Replacements in a minibinder against an autophagy-related protein

The target was an autophagy-related protein from Bilateria.

Target sequence: MKYRFKDETPLEQRKQEAEKIRAKYPERVPVVLERVPKSDIPEIDKRKFLVPSDITIAQFKWIILKRIQLAPEKAIFLFVNKTIPTTSATLGEIYAEHKDEDSFLYMAYAGENTFG

Starting binder sequence: DNEFENEYEYLMRVLESMSREELLALVENYLDQIEELIRELGGGRNFDRFVEAYDDDDDEDFQRIRLRVEISLAEILKMLAADLRVIIEFIRRQ

This is the structural model for those sequences.
């Protein structure tokens, strides 16, 4: 997936931003979250998040679902490096394994479209 | 090409790239989390959590949007069940 934040912001600027935020908030992880293109679910109004490192993937998915006002019965998937992360993993664990070279964690989200 | 890929095609491509062992592990992880939430629902607990959204303009104008949410274990359970339904449908069609 191509992330708009990477296209809009030079690598050195992204690195400097992430280093600054990590120094200021060491118990949080900086996440860039973008919707998969051509999706029927609402686009979230902000793409950058500081997530406490002990938030689980399941909890973060639910927070996103509430932010975009999807019903809980609707499927929502998070992706990291084109994989589906374990729902019980913490953002801190995912960050350690999957952070980008710029020190942001990049995630994509998509909803279900079973009858397209 | 990225312009042709909608959310369904993206999800299917990710699931298709997973080995059978990885798919079964994904299902097991969802089931394990669902079982844990069912046990926790017996306690009736919700938790306040904070996730902060922020603007990417600059550091001093860094505005954080606090997402203080009372986490509903019942709603997380429904969400995980919905995801699992989609994953199982994928497996069934293979």

All structures and binding effects described here were predicted by computation, not measured in a laboratory.

(1) The binder replacements E3D and R49K left predicted affinity about level with the baseline, the best design so far and here the starting sequence. In strand 1, Arg49 had formed a salt bridge with target Asp54 and lain against target Ile55, whereas lysine kept the charge but only grazed Asp54. Position 3, in helix 1, stayed peripheral. Neither replacement was kept.

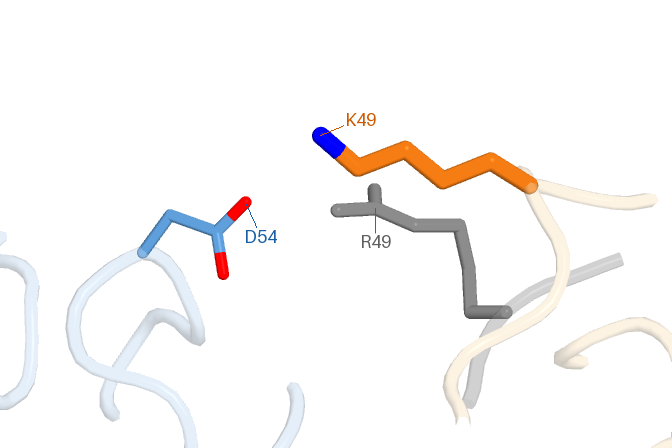
R49K near target Asp54, with the old binder laid onto the new pose, the old side chain gray, the new one orange and target residues blue. These views use one predicted model apiece and draw its polar contacts as dashes; the text counts only contacts that most of the models share.

(2) E7A with Q33D was predicted to be tolerated, and the baseline stood. Alanine in helix 1 gave up the hydrogen bonds from Glu7 to target Ser39 and Gly111, but also removed a negative charge near target Asp40. In helix 2, Asp33 kept the contact with target Ser88 and added hydrogen bonds to its backbone and to Thr87. Gains and losses may have cancelled.

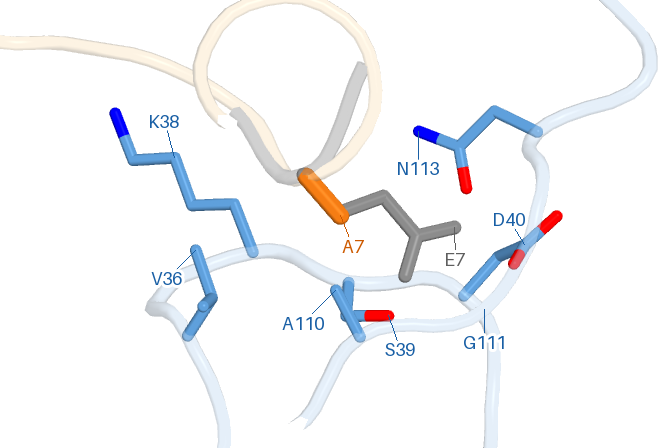
E7A with target Ser39, Asp40, Ala110 and Gly111.

(3) With E9H and N29D, predicted affinity increased. Asn29 in helix 2 had simply rested on target Thr86; aspartate also reached target Thr87, hydrogen bonding to its side chain and backbone. A carboxylate accepts such bonds well, which may explain the gain, although its effect was not isolated. His9 in helix 1 only brushed the target, and binder Glu7 lost its hydrogen bonds. Both replacements entered the baseline.

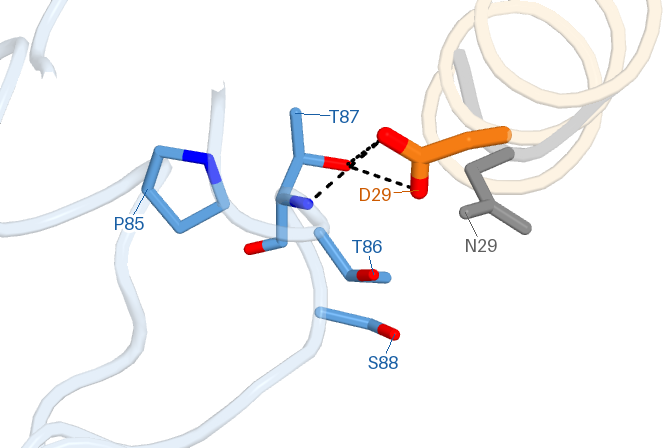
N29D with target Pro85, Thr86, Thr87 and Ser88.

(4) E7Y and A53M improved the modelled interface. In strand 1, Ala53 had touched target Lys46 and Phe49, while the longer methionine reached Phe49, Phe60 and Ile63. Tyr7 exchanged a contact with target Pro37 for a marginal one with Asn113. Better filling of the hydrophobic pocket at position 53 seemed the likelier cause, and both were carried forward.

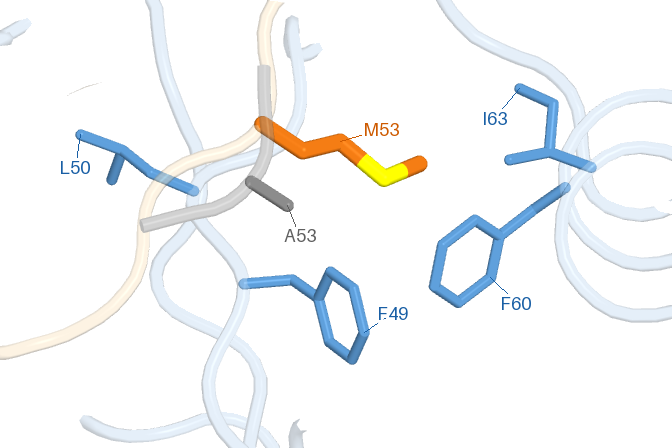
A53M with target Phe49, Leu50, Phe60 and Ile63, the old binder laid onto the new pose.

(5) Combining V14I with D83Y was predicted to be severely damaging. In helix 3, tyrosine still touched target Phe77 but lost the salt bridge from Asp83 to target Lys61 and the hydrogen bond to the Ile76 backbone. Ile14 in helix 1 added target Thr83 to valine's contacts with Phe79, Lys82 and Ile84, and the pose shifted. The lost polar anchor, extra bulk or both may have been responsible; the mutant was discarded.

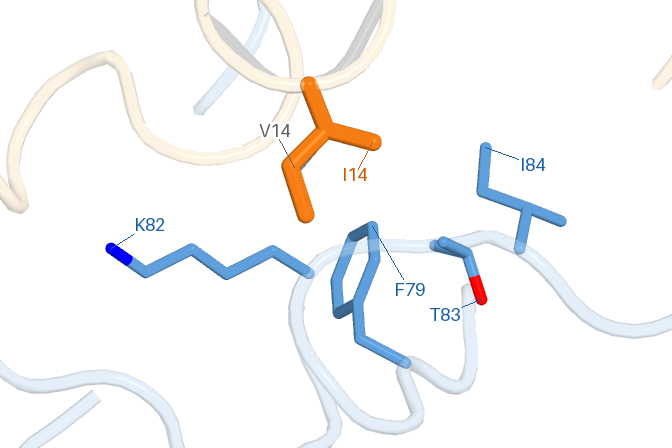
V14I with target Phe79, Lys82, Thr83 and Ile84.

(6) The strand 1 replacements E52Y and Y54F left the modelled interface about as good as before. Unlike the loosely engaged glutamate, Tyr52 lay against target Arg28 and Leu50 and formed a backbone hydrogen bond with Leu50. Position 54 moved from those residues to target Ile21, Lys48 and Phe49. Binder Met53, however, lost target Phe60 and Ile63, perhaps offsetting the gains. The baseline was retained.

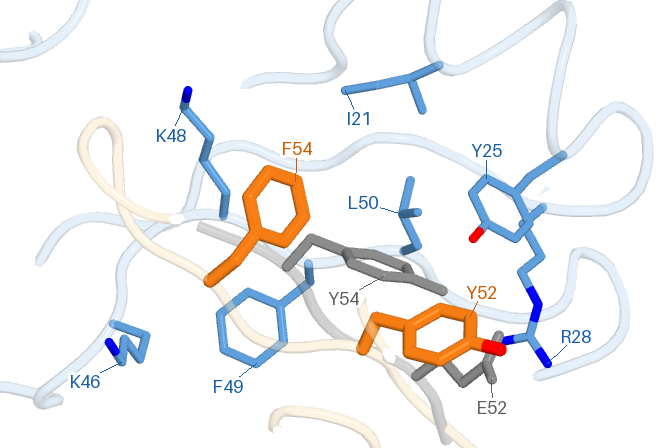
E52Y and Y54F with target Ile21, Arg28, Lys48, Phe49 and Leu50, the old binder laid onto the new pose.

(7) M12S and Y54M produced no clear change in predicted affinity and were not adopted. Met54 kept tyrosine's contact with target Leu50, gained a backbone hydrogen bond to it and traded Arg28 for Tyr25, suggesting that an aromatic ring was not essential. Position 12, in helix 1, went from no stable contact to a glancing one with target Phe115.

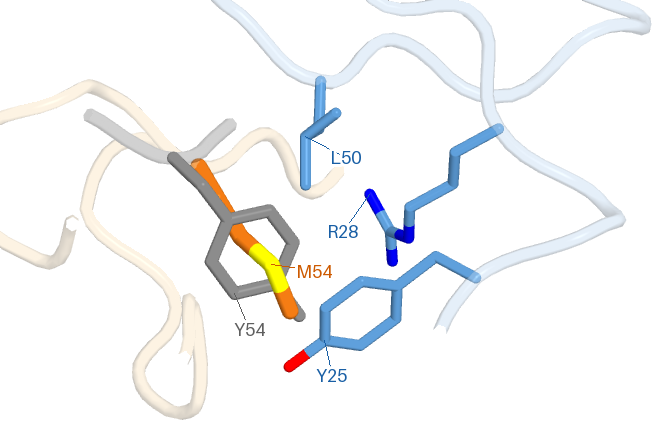
Y54M with target Tyr25, Arg28 and Leu50.

(8) For D1R with L15Y, the modelled interface deteriorated sharply, and the mutant was dropped. Asp1, at the binder's N terminus, had made no lasting contact, and Leu15 in helix 1 had only skimmed target Ile84. Tyrosine may have been too large there, but the mutant could not be placed reliably on the target, so the cause remained open.

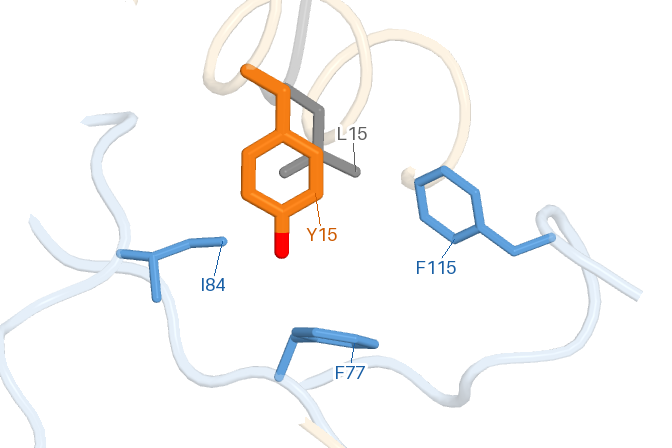
L15Y with target Phe77, Ile84 and Phe115.

(9) Predicted affinity decreased with L11N and E89Q, and neither was kept. Leu11 in helix 1 had sat against target Phe77 and Phe79, whereas asparagine made only faint contact with Val36 and Phe79. A small polar amide probably suited this aromatic surface poorly. Gln89 in helix 3 also lost glutamate's contact with target Phe115, which may have contributed.

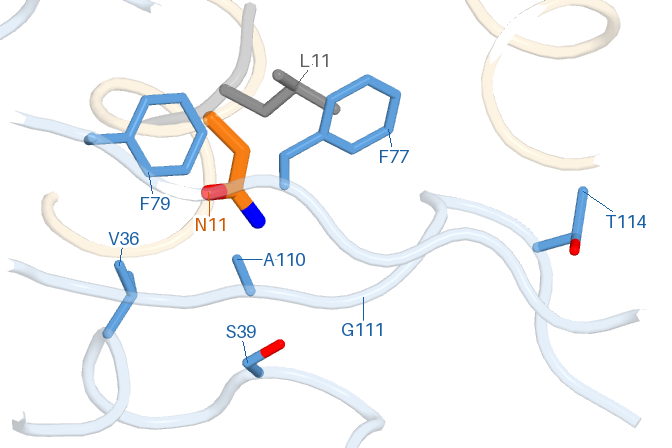
L11N with target Val36, Phe77 and Phe79.

(10) The mutant carrying S72R and I87L was predicted to be tolerated but did not displace the baseline. Arginine in strand 2 lay on target Trp62 as serine had, and leucine in helix 3 preserved isoleucine's hydrophobic contact with target Phe77. The added positive charge found no salt-bridge partner on the target.

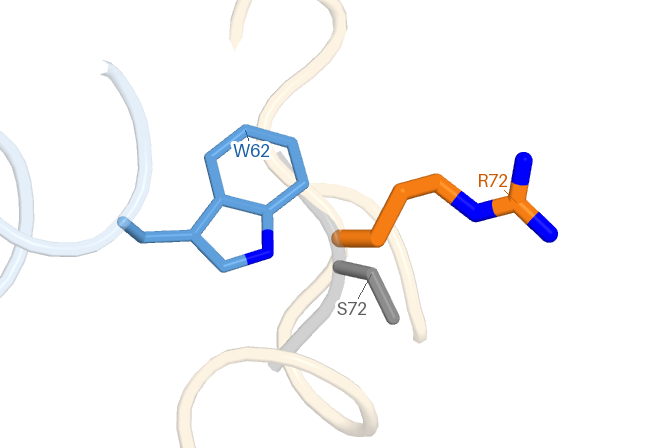
S72R with target Trp62.

(11) Y10K together with E75W greatly decreased predicted affinity and was rejected. Tyr10 in helix 1 had covered target Met1, Val36 and Phe79, of which lysine kept only Val36. In helix 3, Trp75 still met target Trp62 and Pro72 but lacked glutamate's salt bridge to Lys66. Charge on a hydrophobic patch, the bulky indole or both could have accounted for the decrease.

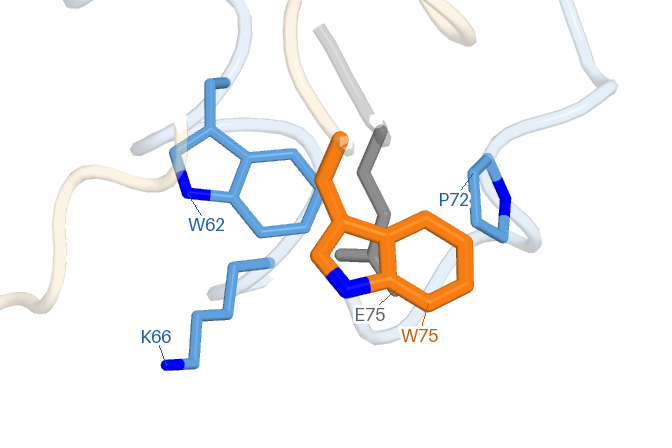
E75W with target Trp62, Lys66 and Pro72.

(12) M12H and E75N held predicted affinity roughly constant, so the baseline remained. His12, like methionine, made no stable target contact. Asn75 stayed against target Trp62 and Pro72 without the salt bridge to Lys66. That bridge therefore appeared dispensable, and its loss alone was unlikely to explain mutant 11.

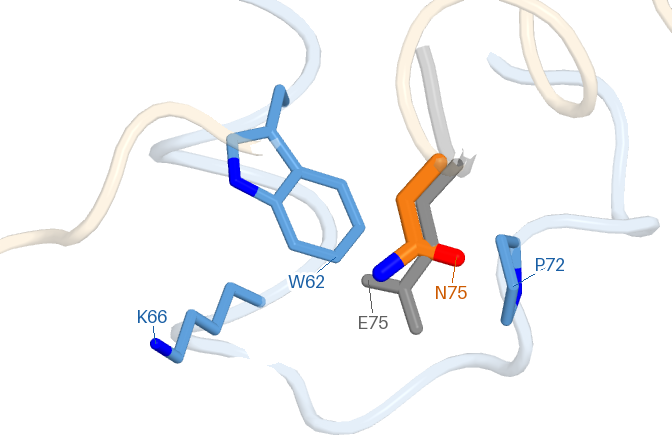
E75N with target Trp62, Lys66 and Pro72.

(13) Y10L paired with K78M was predicted to be neutral and was set aside. Leu10 lost target Met1 but, unlike lysine, held both Val36 and Phe79, suggesting that hydrophobic cover mattered more than the ring. In helix 3, Met78 added target Glu73 to the contact lysine had made with Pro72.

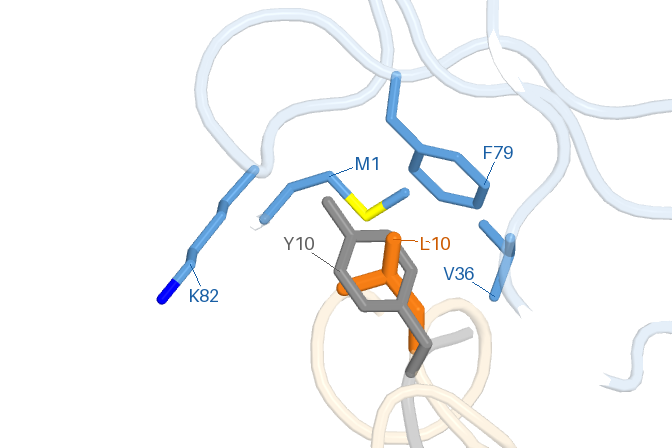
Y10L with target Met1, Val36, Phe79 and Lys82.

(14) Y54F with S72N was predicted to be advantageous, and this mutant became the baseline. Phe54 kept target Arg28 and Leu50, added Tyr25 and formed a backbone hydrogen bond with Leu50. Asn72 rested on target Trp62 as serine had, while neighbouring binder Ile71 gained target Ile63. Closer strand pairing may have helped, but Met54 had made the same bond and Y54F had brought no net gain alongside E52Y, so neither replacement could be credited alone.

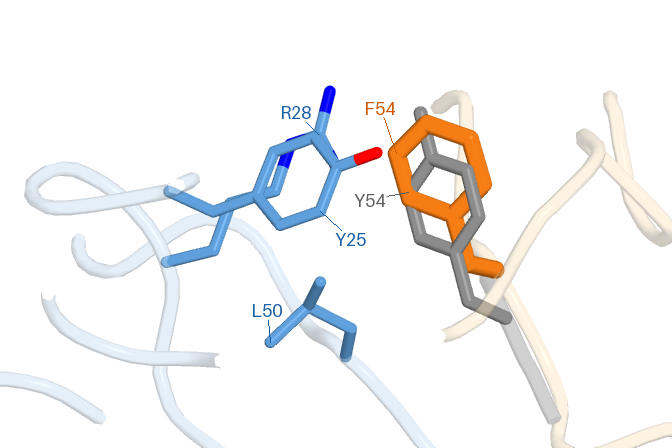
Y54F with target Tyr25, Arg28 and Leu50.

(15) On introducing Q33M and F50E, the modelled interface deteriorated. Met33 extended glutamine's contact with target Ser88 to Ala58 and Thr87, and Glu50 in strand 1 formed a salt bridge with target Arg28 where phenylalanine had made no stable contact. These gains did not explain the result, although binder Val51 lost target Ile63, binder Asp61 lost its salt bridge to target Lys20, and binder Phe62 lost target Lys48. Neither replacement was retained.

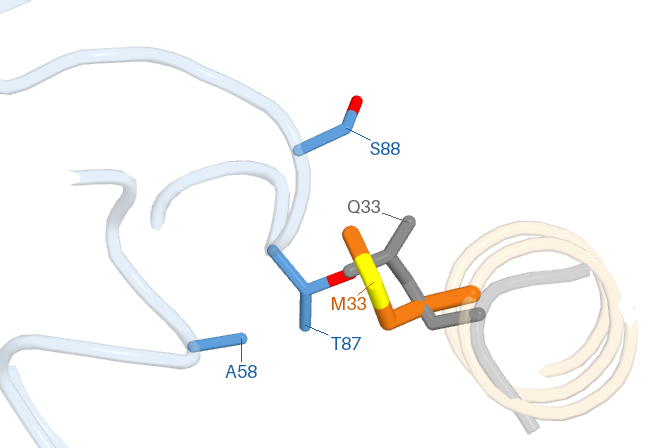
Q33M with target Ala58, Thr87 and Ser88.

(16) V14F and R49I caused a large decrease in predicted affinity and were not carried forward. Phe14 touched the same target residues as valine, while Ile49 exchanged the salt bridge to target Asp54 for contact with Ile55. The pose shifted, and binder Val51 lost target Pro52 and Ile55. Since Lys49 had been tolerated without that bridge, crowding at position 14 was plausible, as in mutant 5, though it was never tested alone.

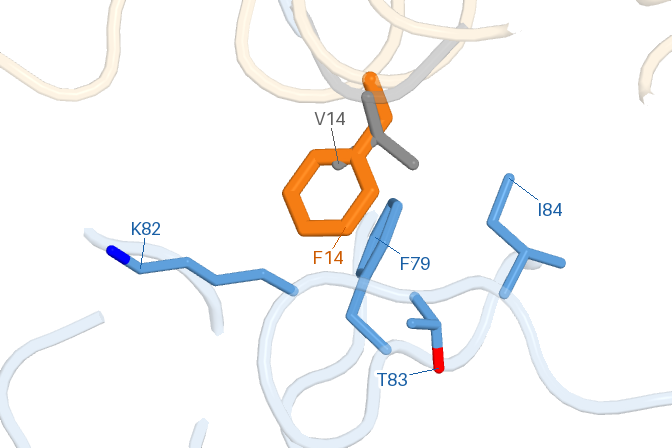
V14F with target Phe79, Lys82, Thr83 and Ile84.

The best design overall was mutant 14, which carried E7Y, E9H, N29D, A53M, Y54F and S72N. Its interface was modelled with confidence, and its predicted affinity was far above that of the starting binder.

Final binder sequence: DNEFENYYHYLMRVLESMSREELLALVEDYLDQIEELIRELGGGRNFDRFVEMFDDDDDEDFQRIRLRVEINLAEILKMLAADLRVIIEFIRRQ

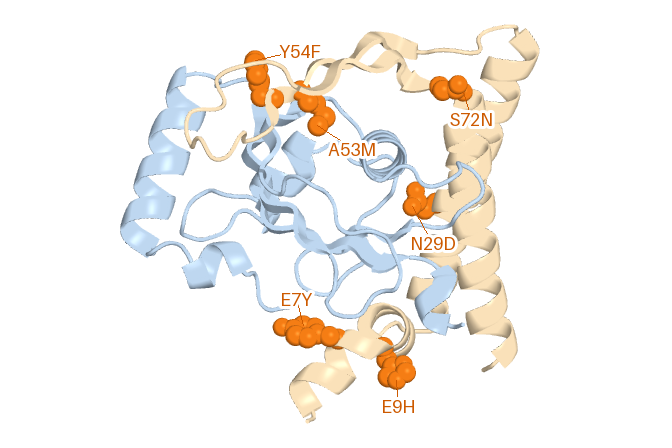
The final complex, with the target pale blue, the binder pale orange and side chains that differ from the start shown as orange spheres.

Taken together, the predictions favored hydrophobic side chains along binder strand 1: methionine at 53 against target Phe49, Phe60 and Ile63, and phenylalanine at 54 beside target Tyr25 and Leu50. In helix 1 they favored tyrosine or leucine at 10, leucine at 11 and a compact valine at 14, together covering target Val36, Phe77, Phe79 and Ile84. Binder Ile71, Ile76 and Met79 lay against target Trp62 in the final model but were never varied. The favored polar anchors were aspartate at 29, hydrogen bonded to target Thr87, and aspartate at 83, paired with target Lys61. Binder positions 12, 72 and 78 appeared permissive.

Because replacements came in pairs, the cautions remained inferences. The predictions argued against larger side chains at binder positions 14, 15 and 75, lysine at 10, asparagine at 11, loss of the carboxylate at 83, and methionine at 33 combined with glutamate at 50.